Scientist: The target is an AraC effector-binding domain-containing protein from Filomicrobium.

Target sequence: MSVGLVYLRPKQITCTRVSGNGTVAARTAWQRIEAWLQRNAISGLVTTRYGLEFGPAMTESYHGNSYIACVEIDGIRKLPPLDDCPFDRLPGGAFARSRFVGPCAEISAAFASIQSHLAGTNHYAADRSRPLITIFLDPPDFSAPTTVKTDLLIPVATQSRNAA

Starting nanobody, numbered sequentially along the chain: QVQLVESGGGLVQAGGSLRLSCAASGRISSSYVMGWFRQAPGKERDIVAAIILSGGSTYYADSVKGRFTISRDNAKNTVYLQMNSLKPEDTAVYYCNAGEWIPLDGDEPDSWGQGTQVTVSS

Co-folded model of the target and the binder:
Amino acid sequence: MSVGLVYLRPKQITCTRVSGNGTVAARTAWQRIEAWLQRNAISGLVTTRYGLEFGPAMTESYHGNSYIACVEIDGIRKLPPLDDCPFDRLPGGAFARSRFVGPCAEISAAFASIQSHLAGTNHYAADRSRPLITIFLDPPDFSAPTTVKTDLLIPVATQSRNAA
Amino acid sequence: QVQLVESGGGLVQAGGSLRLSCAASGRISSSYVMGWFRQAPGKERDIVAAIILSGGSTYYADSVKGRFTISRDNAKNTVYLQMNSLKPEDTAVYYCNAGEWIPLDGDEPDSWGQGTQVTVSS
């Protein structure tokens, strides 16, 4: 298992939130945003797709126990509204990043595996105020056992220069 | 592709101090992470410390917290590792790396520099 440290800049995005966890919430969120992209004829302008997972233990975060599908769209545009869009900027910061290649239904288990691995080393200090982020290198497909290439990002704590 | 040169290693007695330098040439993005790694003979290369160039946040391996400090000279594209209270276990070749990501374990970037040897005698 290969894990790297990455910094993700906050980015302008459009998103939709579905309460709950697991494949059902993720599938619903992606079906909603993809339908919205198609209705507005802007699917070809999407540069990056992100999945955000807010677990029940994220009480310091905005959205405990939800899945958020996000898209980064090329160019500055005024877009039609999308249901349950809680924010317009990707929450950035420092992450532990690992490549996952497999079915989308296995992404949650892959996150758990990476977190367990990091807890067994001295490289992991959790940042419980930020979501888990999936970057989809292939289009997400939560309805089929289709293999999808992803980067899985786990928030990590860092020190500011005034810390300690 | 960033070219990196490590310097500042040497022989020091336990309890001593050294300051390593990592000078970068070429393009450096504000989104880059820069870090120090070390490799003892027969062991894997491990992360020691990292700095996120946007904002200056730092990361340390537990084995060096409180003894090592990573810092950046904003004017010189140079990252430093101040190593205090050195122990024989810190003996290794020290490498720096930079990029949009750097390894935490297992995964290696496409290239490493020659490194700088640190030897801590008891």

All structures and binding effects here are computed rather than measured, and may be mistaken.

Could you assess whether G106P, in the binder's CDR3, makes a better or worse binder? The starting design has no reliable pose, so Gly106 has no known contacts.

Colleague: A worse binder, the predictions say. The pose stays uncertain, so contacts offer no explanation, though proline may restrict a loop that needs to bend. The starting design remains our reference.

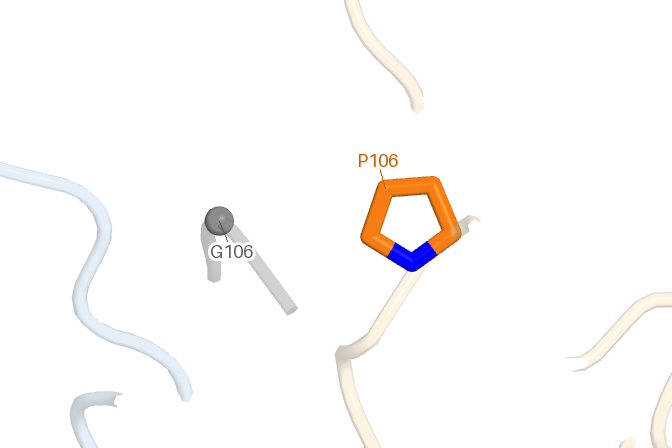
G106P, with the old binder overlaid on the new pose and no target residue near enough to draw; close-ups show old side chains gray, new ones orange and target residues blue. Here and below, any dashes link polar atoms that lie close in one sampled model; the description keeps to bonds found in a majority of the models.

Scientist: If W101N were made in CDR3, would you expect a stronger or weaker binder? Trp101 has no dependable contacts either.

Colleague: Stronger, by prediction, and this variant becomes the reference. A credible pose appears, with Asn101 against the target's Val6. The smaller side chain may let CDR3 settle more easily along that strand.

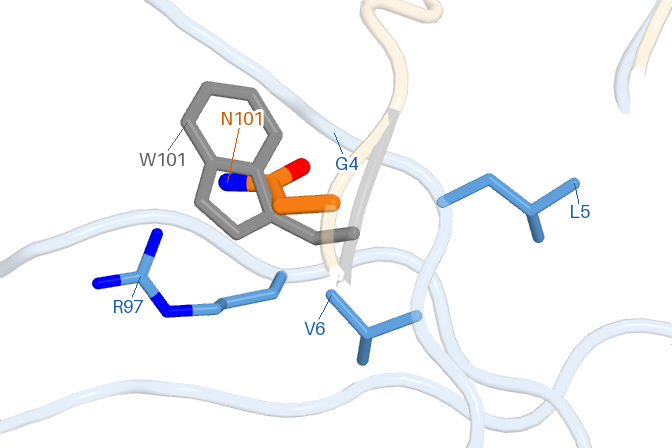
W101N beside target Gly4, Leu5, Val6 and Arg97.

Scientist: How would G55S and Y59L, both in CDR2, change engagement? Gly55 grazes the target's Arg161, while Tyr59 hydrogen-bonds to the backbone of its His123 and rests on its Val156.

Colleague: They greatly weaken predicted engagement, and no reliable pose remains. Leucine lacks tyrosine's reach and hydroxyl, and serine could constrain the CDR2 turn, but either edit might be responsible.

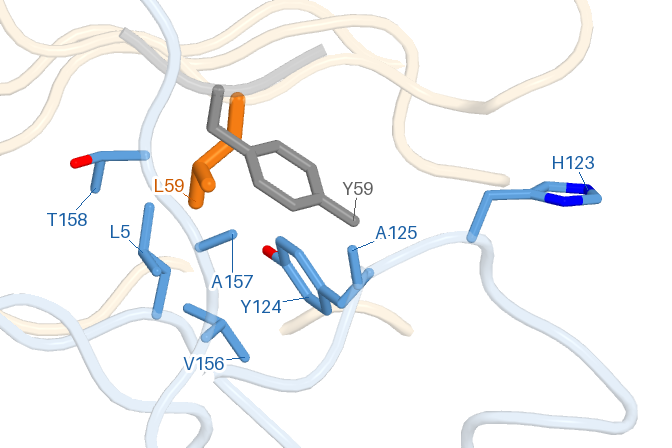
Y59L with target Leu5, His123, Tyr124 and Val156 among its neighbors.

Scientist: What happens to binding with V33I and Y59R? Val33, in CDR1, sits against the target's Leu5 and Val6, and Tyr59 has the contacts just described.

Colleague: Binding probably deteriorates sharply, and the pose becomes uncertain. Isoleucine is a conservative change, so I suspect the arginine, which brings charge to a partly hydrophobic site. The pairing leaves that unproven.

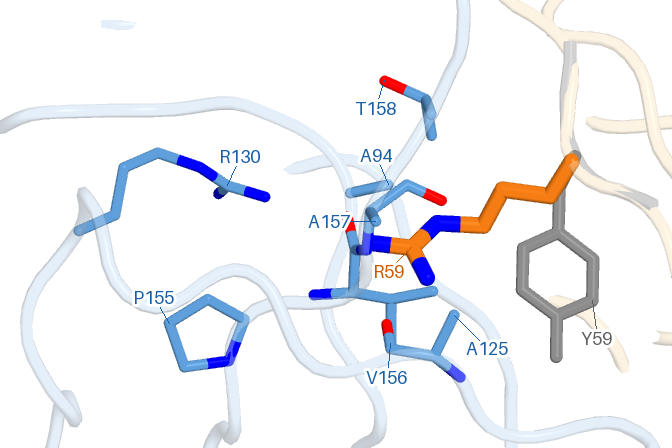
Y59R overlaid on the earlier pose, near target Arg130, Val156 and Thr158.

Scientist: Would S54V with D105S make a better or worse binder? Ser54, in CDR2, lies against the target's Tyr7. Asp105, in CDR3, pairs backbone to backbone with target Val3 and hydrogen-bonds to target His117.

Colleague: A better binder in the models, so both edits enter the reference. Val54 and Ser105 keep the same partners. Valine may suit the aromatic ring better, and serine may supply the hydrogen bond without the cost of partly burying a charge. I can't divide the credit.

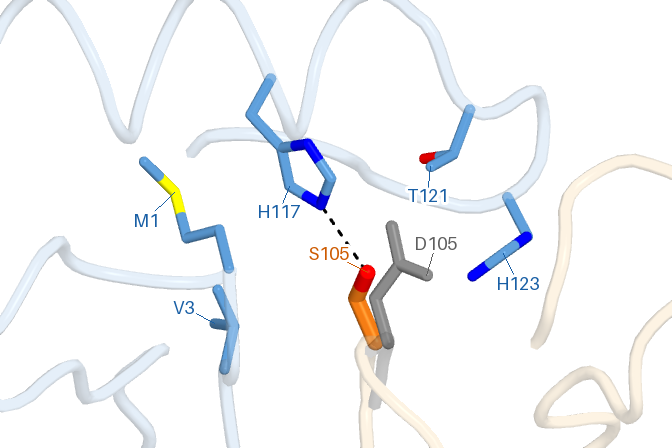
D105S near target Met1, Val3, His117, Thr121 and His123.

Scientist: Would you call the result of T58L stronger or weaker? Thr58, in CDR2, makes a backbone hydrogen bond with the backbone of target Gln159.

Colleague: Neither; predicted binding is comparable, and the reference keeps threonine. Leu58 preserves that bond, which needs no particular side chain, and adds contact with target Arg161. Meanwhile the binder's Ile47 loses contact with target His123, perhaps offsetting the gain.

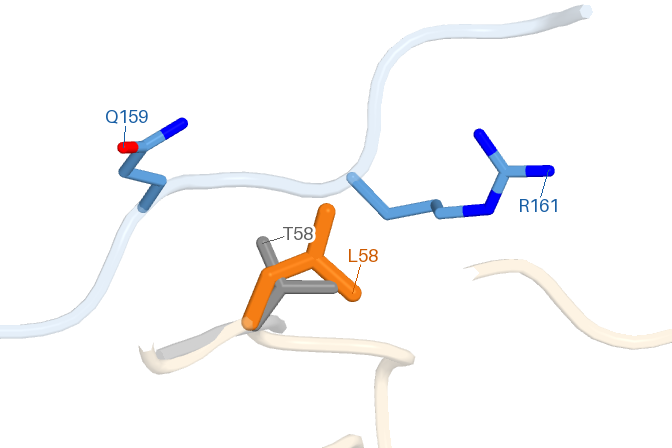
T58L beside target Gln159 and Arg161.

Scientist: How would D107G change engagement? Asp107, in CDR3, has no consistent partner on the target.

Colleague: It strengthens computed engagement and joins the reference. Gly107 only brushes the target's Ser2, which hardly explains the gain. Extra flexibility or the removal of an unpaired charge may help the loop fit.

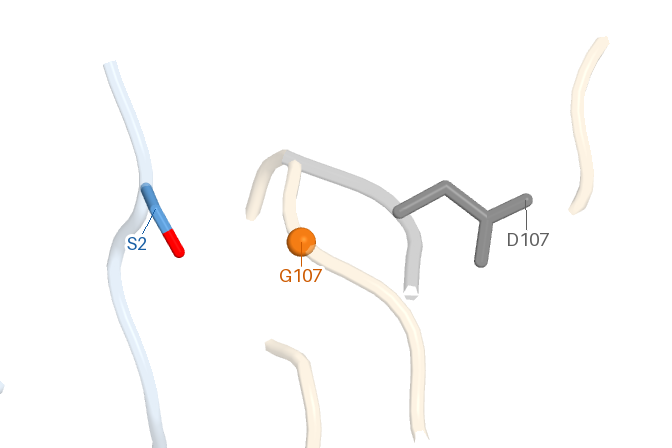
D107G next to target Ser2.

Scientist: What happens when the binder carries G107T, replacing that glycine and its faint contact with Ser2?

Colleague: Binding probably deteriorates, so glycine stays. Thr107 touches Ser2 just as lightly, and the binder's Leu104 gains contact with target Leu5. Since neutral threonine also trails glycine, backbone freedom seems a likelier explanation than charge alone.

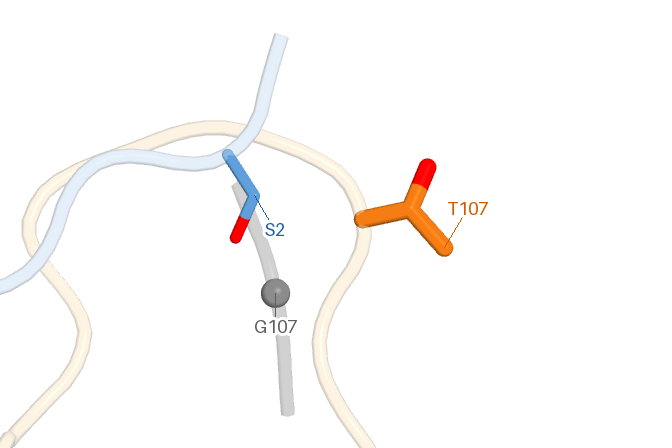
G107T next to target Ser2.

Scientist: Could you assess V33A together with S105D? Val33 rests on target Leu5 and Val6, and Ser105 bonds with target Val3 and His117.

Colleague: A far worse binder by prediction, with no trustworthy pose. Earlier designs hold a pose with Asp105, so I suspect alanine is too small to cover the hydrophobic pair, although the returning charge may contribute.

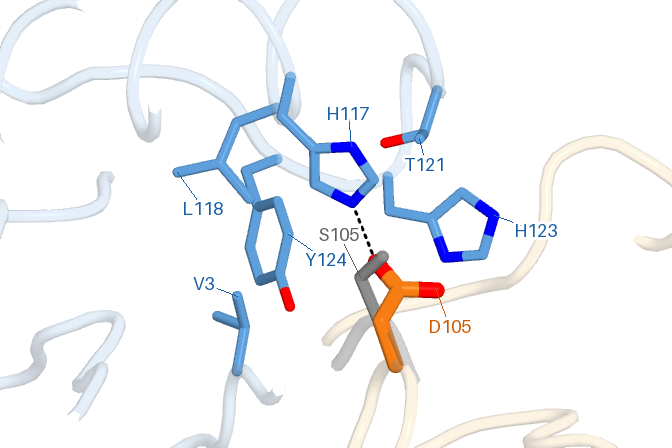
S105D with target Val3, His117 and His123 among its neighbors.

Scientist: Would S31Y with Y59G give a stronger or weaker binder? Ser31, in CDR1, skims the target's Tyr7 and Arg9. Tyr59 now leans on target His123 and bonds to its backbone.

Colleague: Much weaker in the models, and the binder has no settled placement. Glycine removes the whole side chain at 59, probably leaving a gap, while tyrosine at 31 could crowd the target. Their effects can't be separated.

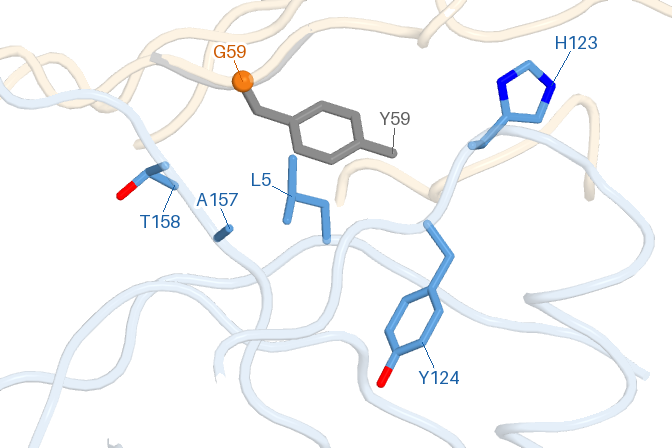
Y59G overlaid on the earlier pose, near target Leu5, His123 and Tyr124.

Scientist: How would G106S change engagement? In the reference, Gly106 lightly touches the target's Met1, Ser2 and Val3.

Colleague: It weakens predicted engagement. Ser106 grazes target Met1 and His117, and the binder's Leu104 picks up target Leu5, suggesting a shifted loop. With proline also unfavorable, this position may need glycine's small size or flexibility.

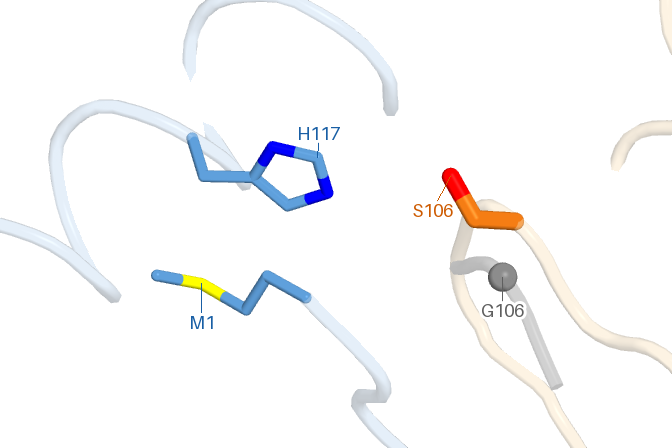
G106S near target Met1 and His117.

Scientist: What happens with S31D and V33I together? Ser31 has only glancing contact with target Tyr7 and Arg9, and Val33 lies against target Leu5 and Val6.

Colleague: Binding probably improves, and both edits go into the reference. Asp31 forms a salt bridge with Arg9, and Ile33 covers the same hydrophobic pair, though the binder's Ile52 loses contact with target Ala94. Charge pairing is a plausible reason, but neither edit is isolated. Isoleucine is evidently tolerated, which points further toward Y59R in that earlier pairing.

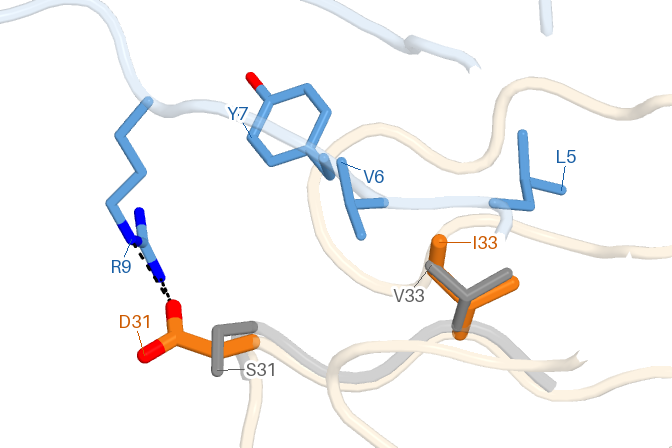
V33I and S31D with target Leu5, Val6, Tyr7 and Arg9.

Scientist: Do N101W and S105D, which restore two starting residues, make a better or worse binder? Asn101 contacts target Val6, and Ser105 bonds with target Val3 and His117.

Colleague: A worse binder, as computed. Trp101 rests on target Gly4 instead, while Asp105 keeps both bonds. The binder's Asp31 and Ile33 gain packing against target Arg9 and Tyr7 respectively, but its framework Asp46 loses a hydrogen bond to target His123. The bulky ring may shift the binder, though the aspartate could share responsibility.

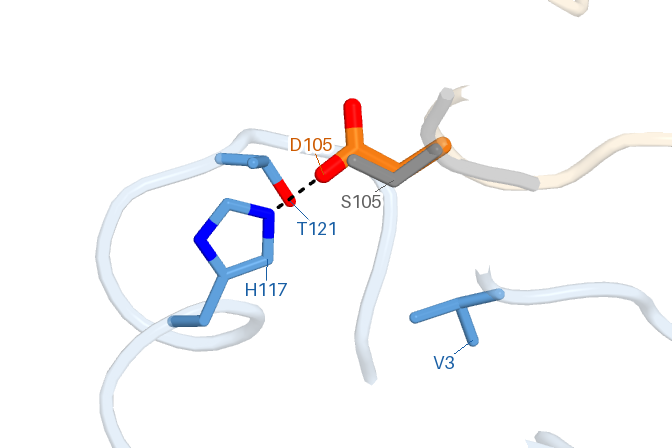
S105D near target Val3, His117 and Thr121.

Scientist: Would you expect G56S with Y59M to be stronger or weaker? Gly56, in CDR2, just reaches target Arg161. Tyr59 now bonds to the backbones of target His123 and Tyr124 and packs against His123 and Val156.

Colleague: Neither; predicted binding is comparable, so the reference stands. Ser56 lies against Arg161, and Met59 against target Leu5 and Val156. Tyrosine's hydrogen bonds are gone, as is the one from binder Asp46 to His123. They seem replaceable, then: long, flexible methionine may fill the site as leucine, arginine and glycine cannot, or Ser56 may compensate.

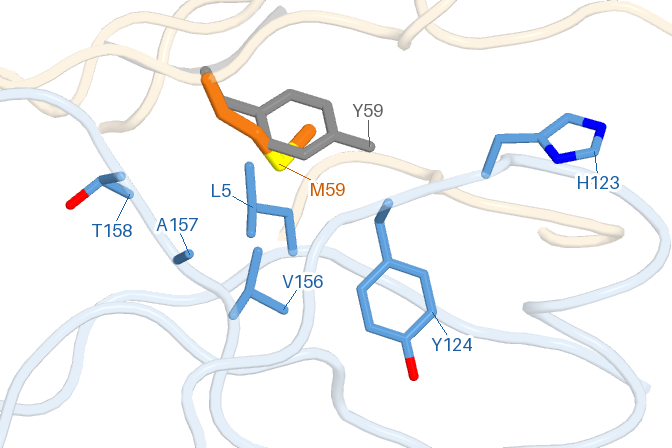
Y59M with target Leu5, His123, Tyr124 and Val156 among its neighbors.

Scientist: How would L104Y change engagement? Leu104, in CDR3, pairs with the backbone of target Val3 and nestles against Val3, Gly4 and Ala96.

Colleague: It weakens modelled engagement. Tyr104 keeps the backbone bond, Val3 and Ala96, and exchanges Gly4 for target Leu5 and Leu118. The contacts don't clearly explain the decline, but a rigid ring with a polar tip may fit this hydrophobic hollow less comfortably than leucine.

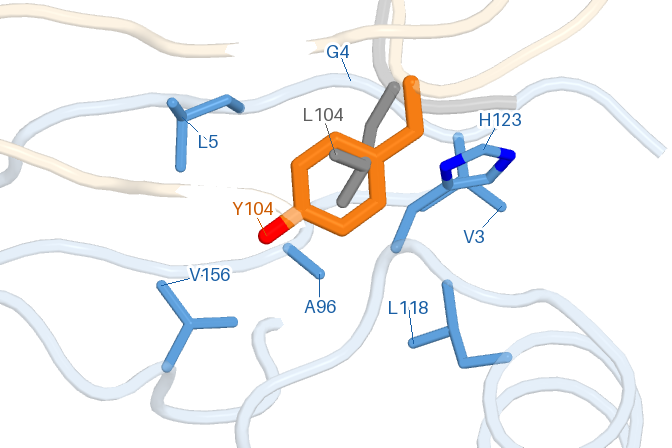
L104Y amid target residues including Val3, Leu5, Ala96 and Leu118.

Scientist: What happens to binding with I33E? Ile33 covers the target's Leu5 and Val6.

Colleague: Binding probably deteriorates severely, and no convincing pose survives. This edit stands alone, so the effect belongs to position 33. Glutamate would likely have to shed water against hydrophobic side chains that offer its charge nothing in return.

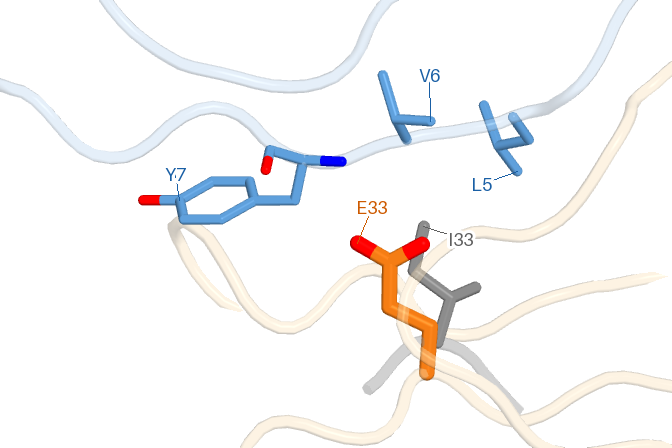
I33E overlaid on the earlier pose, with target Leu5, Val6 and Tyr7.

Scientist: Could you assess G55F with E100D? Gly55 grazes target Arg161, and Glu100, in CDR3, lightly touches target Leu5, Val6 and Tyr7.

Colleague: A worse binder, according to the predictions. Phe55 and the binder's Ile33 gain packing against Tyr7, the shorter Asp100 brushes only Leu5 and Val6, and binder Asp46 loses its bond to target His123. Replacing glycine may strain the CDR2 turn, but I can't single out either edit.

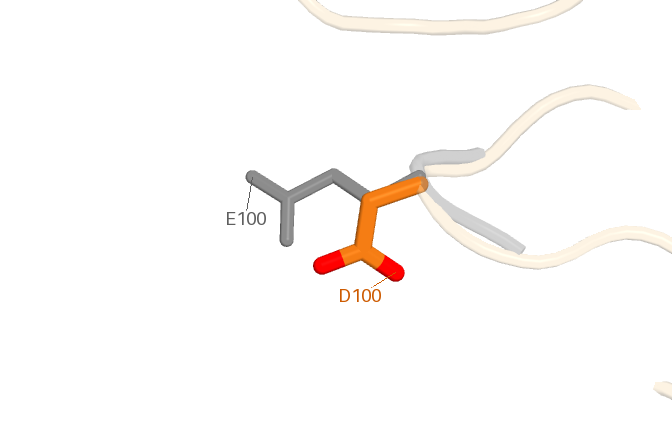
E100D, with no target residue near enough to draw.

Scientist: If I102A were made, would the binder be stronger or weaker? Ile102, in CDR3, packs against target Leu5 and pairs with its backbone.

Colleague: Far weaker by prediction, with no dependable pose. Alanine could still make the backbone bond, so the side chain appears to matter. Isoleucine probably both covers Leu5 and favors the extended shape that strand pairing needs.

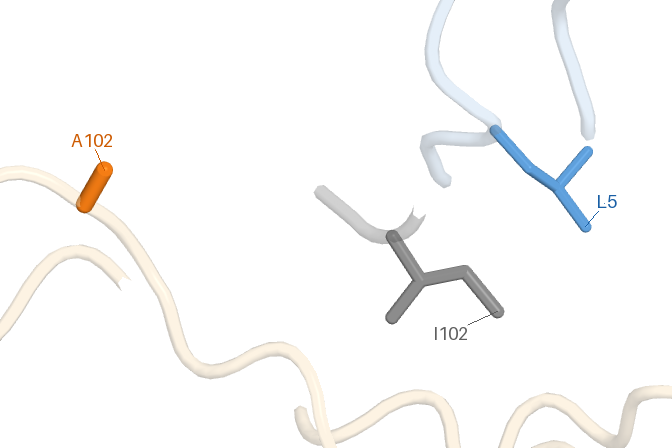
I102A overlaid on the earlier pose, beside target Leu5.

Scientist: Which design comes out best overall?

Colleague: The reference carrying S31D, V33I, S54V, W101N, D105S and D107G. It is predicted to bind far better than the start, with a confidently modelled interface.

Its sequence is: QVQLVESGGGLVQAGGSLRLSCAASGRISSDYIMGWFRQAPGKERDIVAAIILVGGSTYYADSVKGRFTISRDNAKNTVYLQMNSLKPEDTAVYYCNAGENIPLSGGEPDSWGQGTQVTVSS

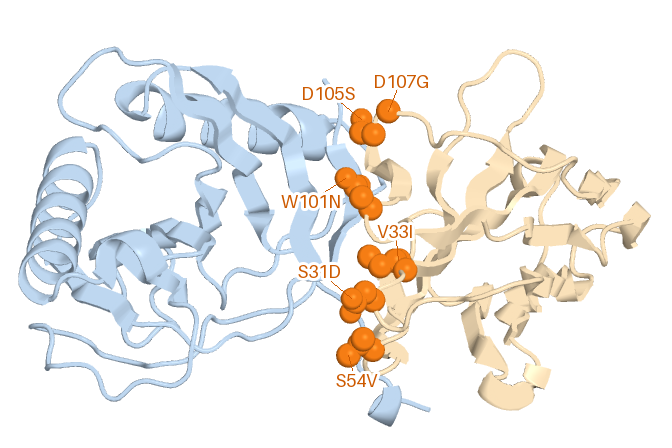
The final complex, with the target pale blue, the binder pale orange and side chains that differ from the start as orange spheres.

Scientist: What does this target want from a binder?

Colleague: The predictions favor a binder that lies along the target's strand from Val3 to Tyr7. CDR3 pairs with that backbone through Ile102, Leu104 and Ser105. Branched hydrophobic side chains suit binder positions 33, 102 and 104, covering target Leu5, Val6 and the hollow by Ala96, while binder Ile52 and Val54 meet target Tyr7. Small polar residues suit 101 and 105, the latter bonding to target His117, and glycine is preferred at 106 and 107.

Around that core, the favored design sets Ser30 and Asp31 against the target's Arg9, and Thr58 along the backbone of its Gln159. Position 59 seems to need a long, uncharged side chain near target Val156, either tyrosine or perhaps methionine. Framework Asp46 and Ile47 add contact with target His123.

The clearest things to avoid are glutamate at 33 and alanine at 102, followed by tyrosine at 104, tryptophan at 101 and replacing the glycines at 106 and 107. Alanine at 33, substitutions at 55, and leucine, arginine or glycine at 59 also look unfavorable, though each appears only alongside another edit. Extra contacts alone are a poor guide to predicted binding here.